The target is a MerR-family DNA-binding transcriptional regulator from Actinomycetes, or possibly one domain of it.

Target sequence: MSIAEAARLSGVSVHTLRYYERSGMMPTTPMRTSGGTRRYGSAELEWIHTCKKLRSLGMSTDLIRRYVDLVRAGPGNEADRLHLLEAQRERVLAQQAQLSMDLEMINGKIQAYRERLEQGSADKIWSVPREP

Starting nanobody, numbered sequentially like the target: EVQLVESGGGTVQPGGSLRLSCEVSGTIFRIEMMGWDRQAPGKQRELVATIRSDGVINYADSVKGRFAISRDKDKNTVYLEMNNLKPEDTAVYYCDVFYTLEGEVDFYESWGQGTQVTVSS

The predicted pose of the binder on its target:
Amino acid sequence: MSIAEAARLSGVSVHTLRYYERSGMMPTTPMRTSGGTRRYGSAELEWIHTCKKLRSLGMSTDLIRRYVDLVRAGPGNEADRLHLLEAQRERVLAQQAQLSMDLEMINGKIQAYRERLEQGSADKIWSVPREP
Amino acid sequence: EVQLVESGGGTVQPGGSLRLSCEVSGTIFRIEMMGWDRQAPGKQRELVATIRSDGVINYADSVKGRFAISRDKDKNTVYLEMNNLKPEDTAVYYCDVFYTLEGEVDFYESWGQGTQVTVSS
């Protein structure tokens, strides 16, 4: 399929696919017709979907390219591939921890308002100043 | 809106040298790759050289050893030093920039208006 069809089916722009090709983010190079037009197959589409997902999870282009380089180098480096994915997992876990802390903070504020409401002081929380 | 300002084109004799420059400005989160394409009359646009944000450089086979691409990260400017120019290097040269916007996973591309390079005796 053409680059335009691949972009449409993958939900990315043609510019994104041009970038993937030029920047080393494609494990395989799409075949070209005798007229120089790119041809995308199912393997390329599967990678485009994977790359899009990795990007949406916050994986940097540099890290994706390192992963691609390991894939191109062939079998035998699976431990290095694992280390890259473990590094990304640690970044995601740090984000999760930060969200948990934020949740605890807002829960504390909610509890404070509930306690004031139970003590009959809710009007004092929302009271406008009396004009002198 | 990204703006590209190209300069440095002109006419030279075979064996001569030119230096192209392209300055990128506008609302950009990160420049991912800069480079140069060219298009000769009646021919398809072709890649000349690229430089990635991590410094990795790629050249078309036809210009290897004669052209040098470089980048000034502080000015978001890419340069193409063209040496030992040949008549077949005659083309319009376009600055090509890939970039991202904040919070977006898709990539954007902008081209300059092009600068003419003519190599003739």
């Amino acid at each position: 399929m053409s680059i335009a069809e691949a972009a449409r089916l993958s939900g990315v722009s043609v510019h994104t696919l041009r970038y993937y090709e030029r920047s080393g983010m494609m494990p395989t190079t799409p075949m070209r017709t005798s007229g120089g037009t790119r041809r995308y197959g199912s393997a390329e589409l599967e990678w485009i979907h994977t790359c899009k997902k990795l990007r949406s999870l916050g994986m940097s282009t540099d890290l994706i390219r390192r992963y691609v380089d390991l894939v191109r180098a062939g079998p035998g480096n699976e431990a290095d591939r694992l280390h890259l994915l473990e590094a990304q997992r640690e970044r995601v876990l740090a984000q999760q921890a930060q969200l948990s802390m934020d949740l605890e903070m807002i829960n504390g504020k909610i509890q404070a308002y509930r306690e004031r409401l139970e003590q009959g002081s809710a009007d004092k929380i929302w009271s406008v100043p009396r004009e002198p | 809106e990204v703006q590209l300002v190209e300069s440095g084109g002109g006419t030279v004799q075979p064996g001569g040298s030119l230096r192209l420059s392209c300055e990128v400005s506008g609302t950009i989160f990160r420049i991912e790759m800069m480079g140069w394409d060219r298009q000769a009359p009646g021919k398809q646009r072709e890649l000349v050289a690229t430089i990635r944000s991590d410094g990795v450089i790629n050249y078309a086979d036809s210009v290897k050893g004669r052209f040098a691409i470089s980048r000034d990260k502080d000015k978001n400017t890419v340069y193409l030093e063209m040496n030992n120019l040949k008549p077949e290097d005659t083309a319009v040269y376009y600055c090509d920039v890939f970039y991202t916007l904040e919070g977006e996973v898709d990539f954007y591309e902008s081209w300059g208006q092009g600068t003419q390079v003519t190599v003739s005796s």

Every structure and every effect on binding here is inferred by computation, not measured.

We begin by changing the binder's glutamate 109 to tryptophan, and predicted affinity holds about level. This CDR3 glutamate makes a hydrogen bond to the target's His15 and a salt bridge to Arg18. Tryptophan instead lies against His15, Arg18 and Arg22, while the binder's Asp37 and Asp96 also lose their bridges to Arg18. Broader packing may offset the lost charge pairing. The starting design remains the incumbent, our best so far.

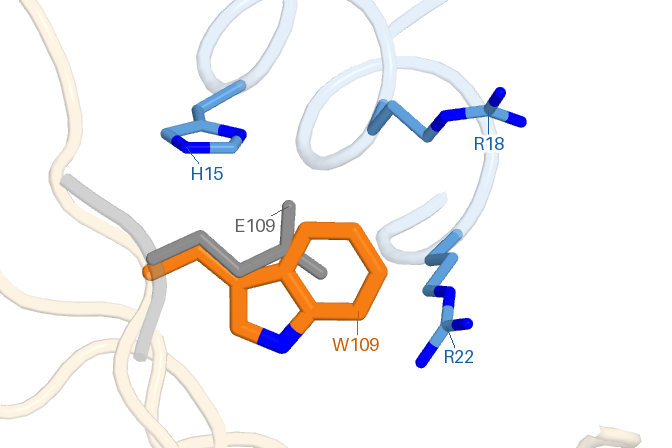
Glutamate 109 to tryptophan beside the target's His15, Arg18 and Arg22, with the old side chain gray, the new one orange and target residues blue. Throughout, dashed lines are the polar contacts of just the one model drawn; a bond that most other predictions lack is treated as absent in the text.

Round two takes glutamate 109 to lysine. Predicted affinity falls, and the complex cannot be placed with confidence. The position evidently tolerates a neutral ring, but a positive charge is probably repelled by the target's Arg18 and Arg22.

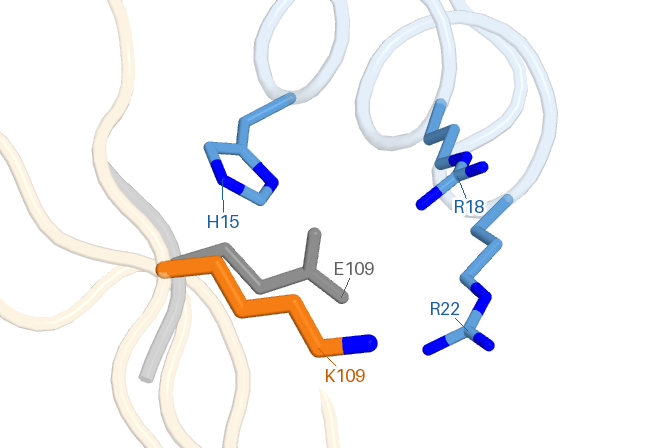
Glutamate 109 to lysine near the target's His15, Arg18 and Arg22.

Round three combines three CDR3 edits: glycine 103 to arginine, aspartate 106 to glutamate and phenylalanine 107 to isoleucine. The result is a fall in predicted affinity. Arg103 finds no lasting partner, and Glu106 bonds to the target's Ser13 but not to Thr16, as aspartate did. Phe107 nestles among the target's Thr16, Tyr19, Tyr20, Arg55 and Thr61, whereas isoleucine reaches only Thr16 and Tyr19. That thinner packing may contribute.

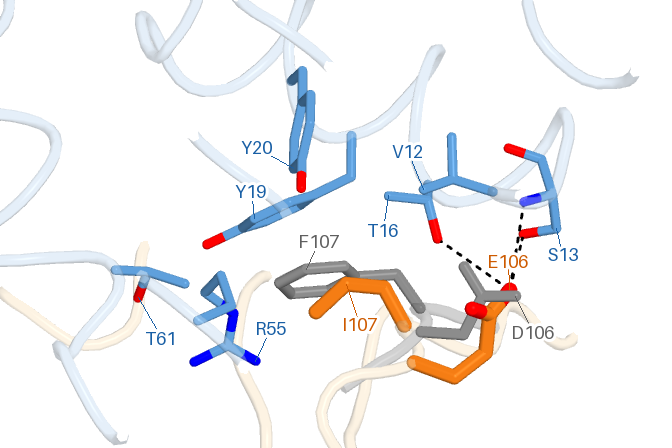
Phenylalanine 107 to isoleucine and aspartate 106 to glutamate, with target residues including Ser13, Thr16, Tyr19 and Tyr20.

Next come phenylalanine 98 to leucine, aspartate 106 to asparagine and phenylalanine 107 to glutamate. Predicted affinity falls sharply, with no reliable pose. In the incumbent, Phe98 covers the target's Arg18, Tyr19 and Arg22. Removing both binder rings and pushing a charge into the tyrosine patch plausibly costs a great deal.

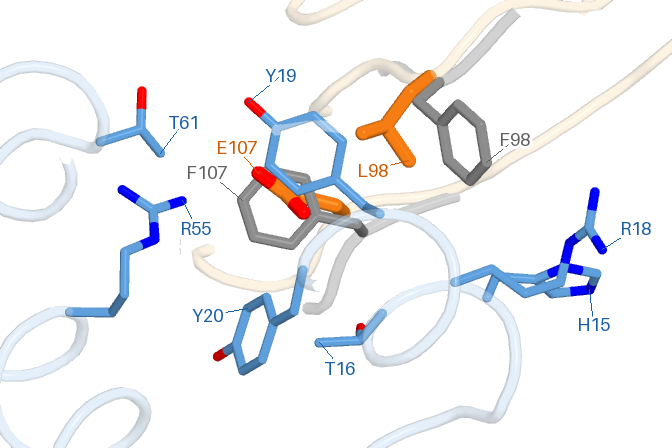
Phenylalanine 107 to glutamate and phenylalanine 98 to leucine, overlaid on the earlier pose by the target's Arg18, Tyr19 and Tyr20.

With aspartate 96 to serine, in round five, predicted affinity hardly moves. The aspartate, at the base of CDR3, pairs with the target's Arg18 and Arg22. Serine makes no stable contact, and the binder's Asp37 lets go of Arg18 too. These salt bridges seem to add little, perhaps because water solvates the charges about as well.

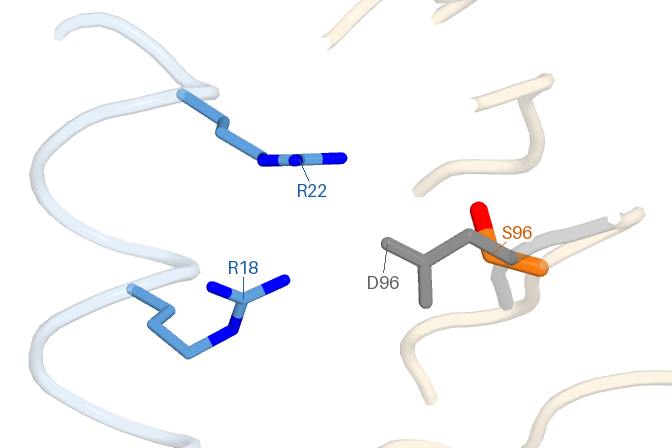
Aspartate 96 to serine opposite the target's Arg18 and Arg22.

Round six tries arginine 52 to tryptophan, aspartate 54 to threonine and aspartate 106 to glutamate. There is a steep fall in predicted affinity, and the pose is uncertain. In the incumbent's CDR2, Arg52 bonds to the backbone of the target's Ser23, and Asp54 pairs with the target's Arg65. Losing these polar anchors could explain it, though no edit is tested alone.

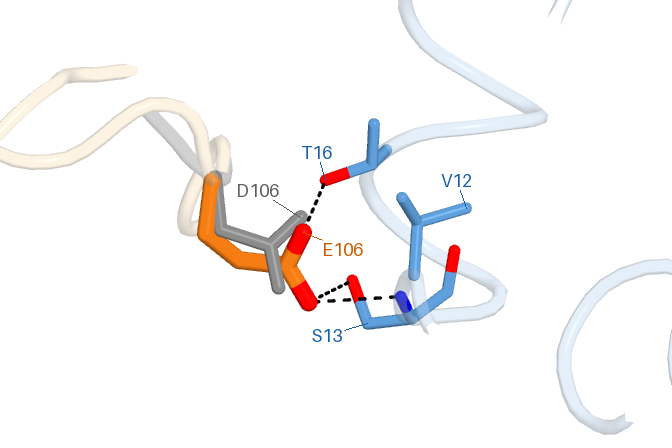
Aspartate 106 to glutamate beside the target's Val12, Ser13 and Thr16.

In round seven we have glutamate 32 to arginine, aspartate 54 to isoleucine and tyrosine 108 to tryptophan. Predicted affinity falls, again without a dependable pose. The binder's Tyr108 only grazes the target, but Glu32 in CDR1 bonds to the target's Tyr19 and Thr61. Replacing that acid, along with the one facing Arg65, probably spoils the polar fit.

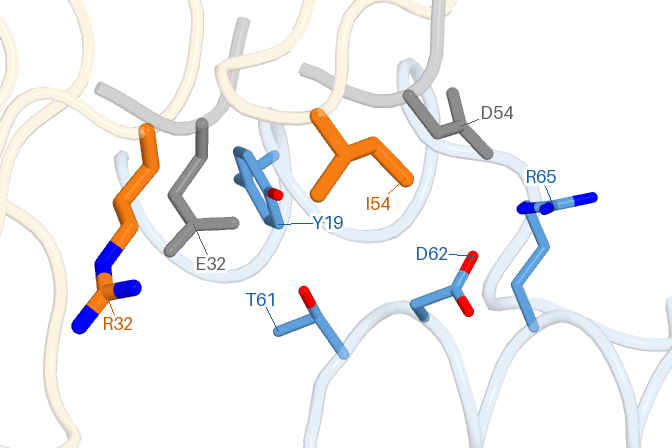
Glutamate 32 to arginine and aspartate 54 to isoleucine, with the target's Tyr19, Thr61, Asp62 and Arg65.

Round eight brings aspartate 106 to tryptophan, phenylalanine 107 to leucine and glutamate 109 to serine. Predicted affinity falls a long way, and no trustworthy pose emerges. These positions hold CDR3 along the target's surface from Ser13 to Tyr20, so its hydrogen bonds and packing are probably disturbed together.

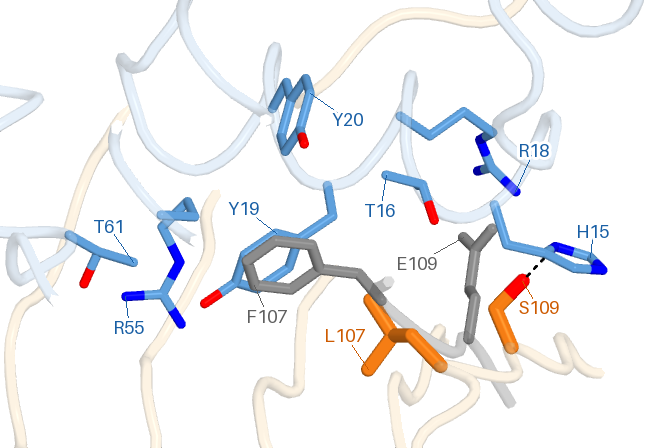
Phenylalanine 107 to leucine and glutamate 109 to serine, with target residues including His15, Arg18, Tyr19 and Tyr20.

Round nine joins leucine 101 to arginine, valine 105 to isoleucine and aspartate 106 to glutamate. Predicted affinity rises. Position 101 has no stable contact before or after. Ile105 keeps valine's packing on the target's Arg55 and Ser56 and adds a backbone hydrogen bond to Arg55. The longer Glu106 keeps the bonds to the target's Thr16 and Ser13 backbone, and also reaches Val12 and the Ser13 side chain. A closer CDR3 fit may outweigh the binder's Asp54 losing Arg65. All three edits enter the new incumbent.

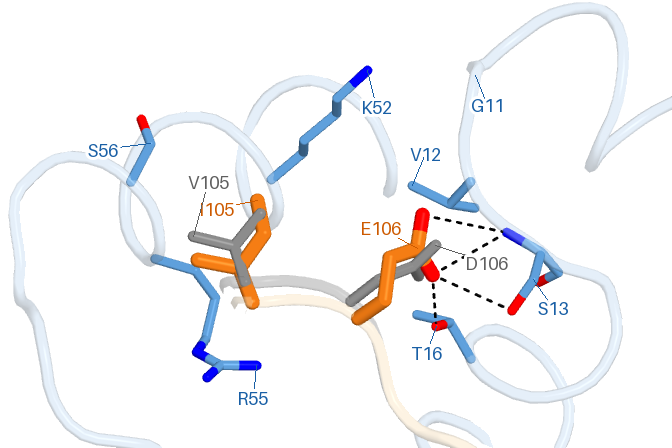
Aspartate 106 to glutamate and valine 105 to isoleucine, with target residues including Val12, Ser13, Thr16, Arg55 and Ser56.

Now methionine 33 to glutamate, on its own: predicted affinity falls. This CDR1 methionine rests on the target's Tyr19, Arg22 and Ser23. Glutamate keeps Tyr19 and forms a salt bridge with Arg22, but the pose shifts and the binder's Asp37 loses Arg18 and Arg22. In this setting, the new bridge apparently fails to repay what it displaces.

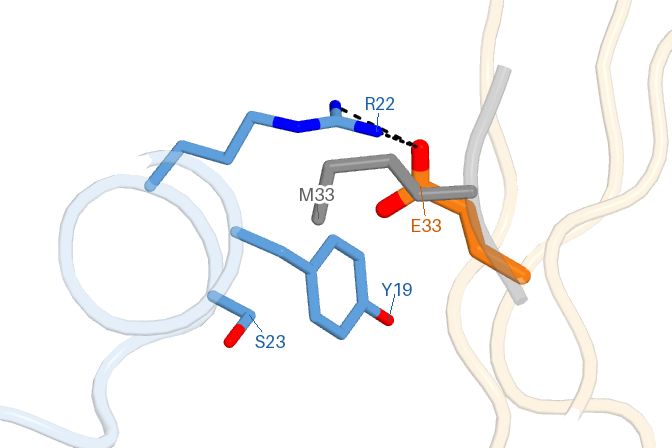
Methionine 33 to glutamate against the target's Tyr19, Arg22 and Ser23.

Round eleven tests phenylalanine 107 to isoleucine alone, and it too brings a fall in predicted affinity. The ring touches the target's Thr16, Tyr19, Tyr20 and Arg55, while isoleucine retains only Tyr19. Backbone bonds to the target's Thr16 and Ser13 also go. With the loop in this arrangement, the smaller side chain seems to underfill the site.

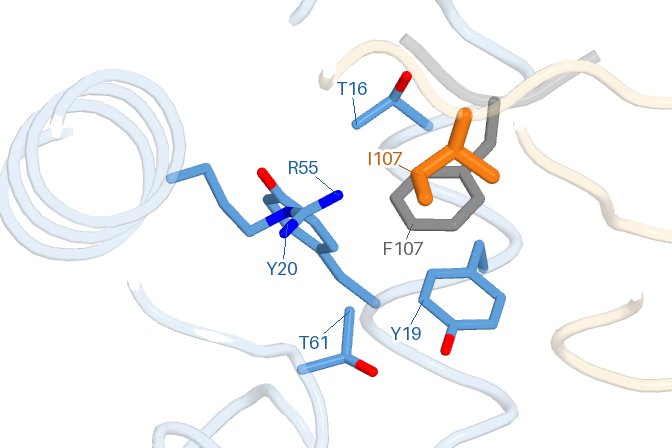
Phenylalanine 107 to isoleucine among the target's Thr16, Tyr19, Tyr20, Arg55 and Thr61.

Round twelve puts together methionine 33 to glutamate, glycine 103 to arginine and phenylalanine 107 to isoleucine. Up goes predicted affinity. The pose shifts, and where glycine had no partner, Arg103 bonds to the target's Gln95 and Ser56 backbone and leans on Gly58. Ile107 now touches both Tyr19 and Tyr20 and keeps the backbone bond to Thr16. Glu33 bonds to Tyr19 and pairs with Arg22.

Two of these edits were setbacks alone, and Arg103 found nothing to hold in round three. The gain therefore seems to depend on the combination and its new pose. All three are carried forward.

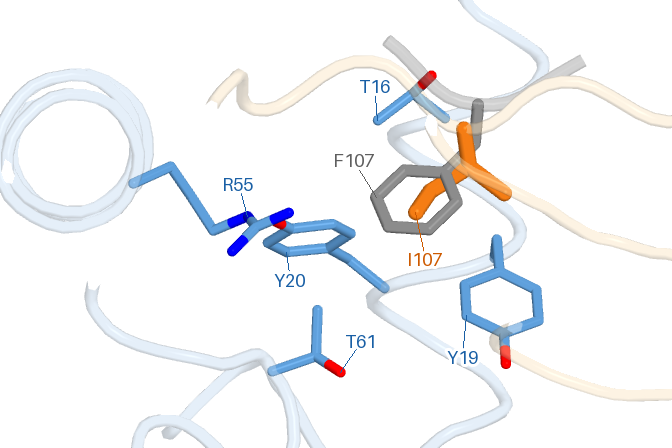
Phenylalanine 107 to isoleucine, drawn with the target's Thr16, Tyr19, Tyr20, Arg55 and Thr61.

Round thirteen makes the edits arginine 30 to asparagine, arginine 103 to glutamate and tyrosine 108 to arginine. Predicted affinity falls. Asn30 cannot keep the CDR1 salt bridge to the target's Asp62. Glu103 still touches Gly58 but loses Ser56 and Gln95, and Arg108 engages nothing. An arginine can donate a hydrogen bond to a backbone carbonyl and a glutamate cannot, which may be part of the cost.

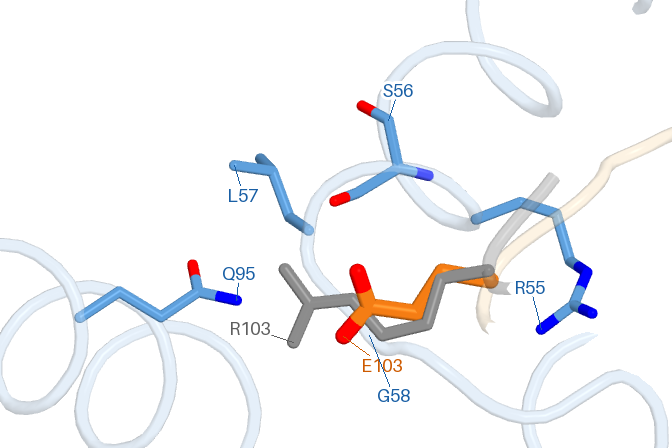
Arginine 103 to glutamate near the target's Ser56, Gly58 and Gln95.

Round fourteen changes threonine 100 to serine, and predicted affinity rises. In CDR3, the threonine only brushes the target's Arg55. Serine forms a hydrogen bond with it, and so does the backbone of the binder's Arg101, although Glu33 gives up its bond to Tyr19. Shedding a methyl group probably lets the loop settle around Arg55. This becomes the incumbent.

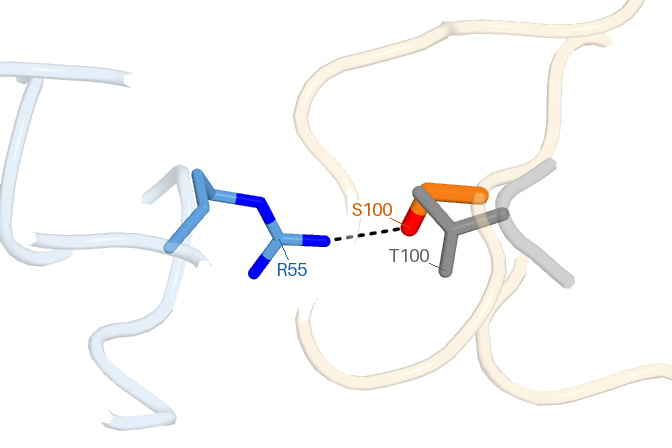
Threonine 100 to serine beside the target's Arg55.

For isoleucine 105 to leucine, in round fifteen, predicted affinity falls. By now Ile105 sits among the target's Val12, Tyr20, Cys51 and Lys52, with a backbone bond to Tyr20. Leucine keeps all of this, and only the neighbouring Glu106 slips off Val12. The contacts explain little, though isoleucine's branching may suit the pocket or the loop better.

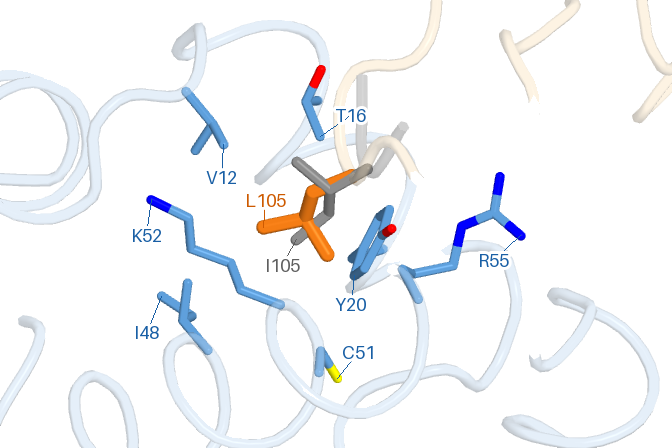
Isoleucine 105 to leucine among target residues including Val12, Tyr20, Cys51 and Lys52.

Round sixteen offers glutamate 32 to asparagine, arginine 52 to glutamate and isoleucine 107 to methionine. The fall in predicted affinity is large, and the pose is unresolved. The edits touch the binder's holds on the target's Thr61, Ser23 and tyrosine pair. Reversing the charge at 52 might look attractive beside the target's Arg65, but it brings no rescue here.

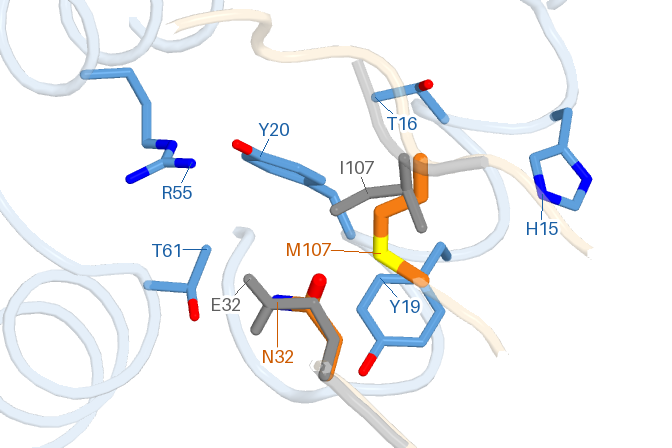
Isoleucine 107 to methionine and glutamate 32 to asparagine, overlaid on the earlier pose by the target's Tyr19, Tyr20 and Thr61.

Round seventeen takes arginine 30 to proline, arginine 103 to isoleucine and isoleucine 107 to leucine. Predicted affinity falls heavily, leaving no credible pose. Proline and isoleucine side chains cannot reproduce the arginines' bonds to the target's Thr61, Asp62, Ser56 and Gln95. That is a likely cause, though the reshaped side chain at 107 may share it.

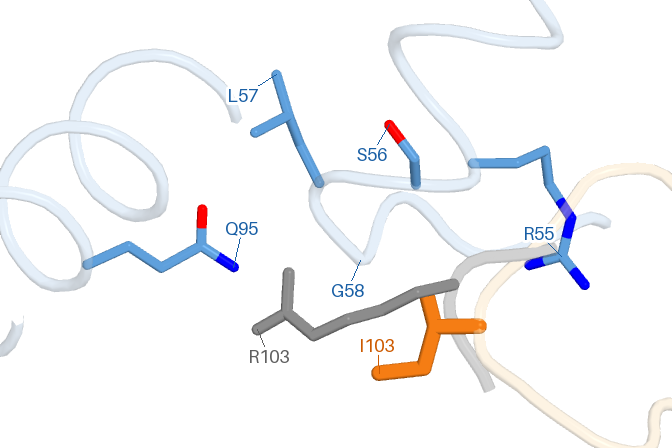
Arginine 103 to isoleucine near the target's Ser56, Gly58 and Gln95.

The best design overall is the incumbent from round fourteen, carrying Glu33, Ser100, Arg101, Arg103, Ile105, Glu106 and Ile107. Its predicted affinity is far above the starting design's, and its interface is modelled with confidence.

Its sequence: EVQLVESGGGTVQPGGSLRLSCEVSGTIFRIEEMGWDRQAPGKQRELVATIRSDGVINYADSVKGRFAISRDKDKNTVYLEMNNLKPEDTAVYYCDVFYSREREIEIYESWGQGTQVTVSS

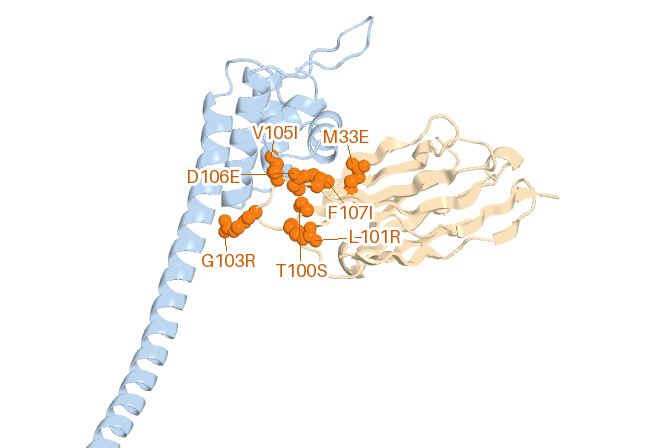
The whole final complex, target pale blue and binder pale orange, with side chains that differ from the start as orange spheres.

So what does this target want? The predictions favor a CDR3 that combines hydrophobic packing with well-placed hydrogen bonds. Isoleucine at binder position 105 fills the pocket by the target's Val12, Tyr20 and Cys51. Position 107 needs a hydrophobic side chain on Tyr19 and Tyr20: phenylalanine in the earlier pose, isoleucine only alongside Glu33 and Arg103. Phe98 adds a ring against His15 and Tyr19. Around this core, the favored binder offers a small serine at 100 to Arg55, a glutamate at 106 to Ser13 and Thr16, and an arginine at 103 to Ser56 and Gln95.

From the other loops, the binder's Arg30 meets Asp62, Glu32 meets Thr61, Glu33 meets Arg22, Arg52 meets Ser23 and Asp54 meets Arg65, although the evidence for these comes mostly from combined edits. The predictions argue against lysine at 109, leucine at 105 and replacing several anchors at once. They also caution against prizing every salt bridge, or discarding an edit for good because it disappoints alone.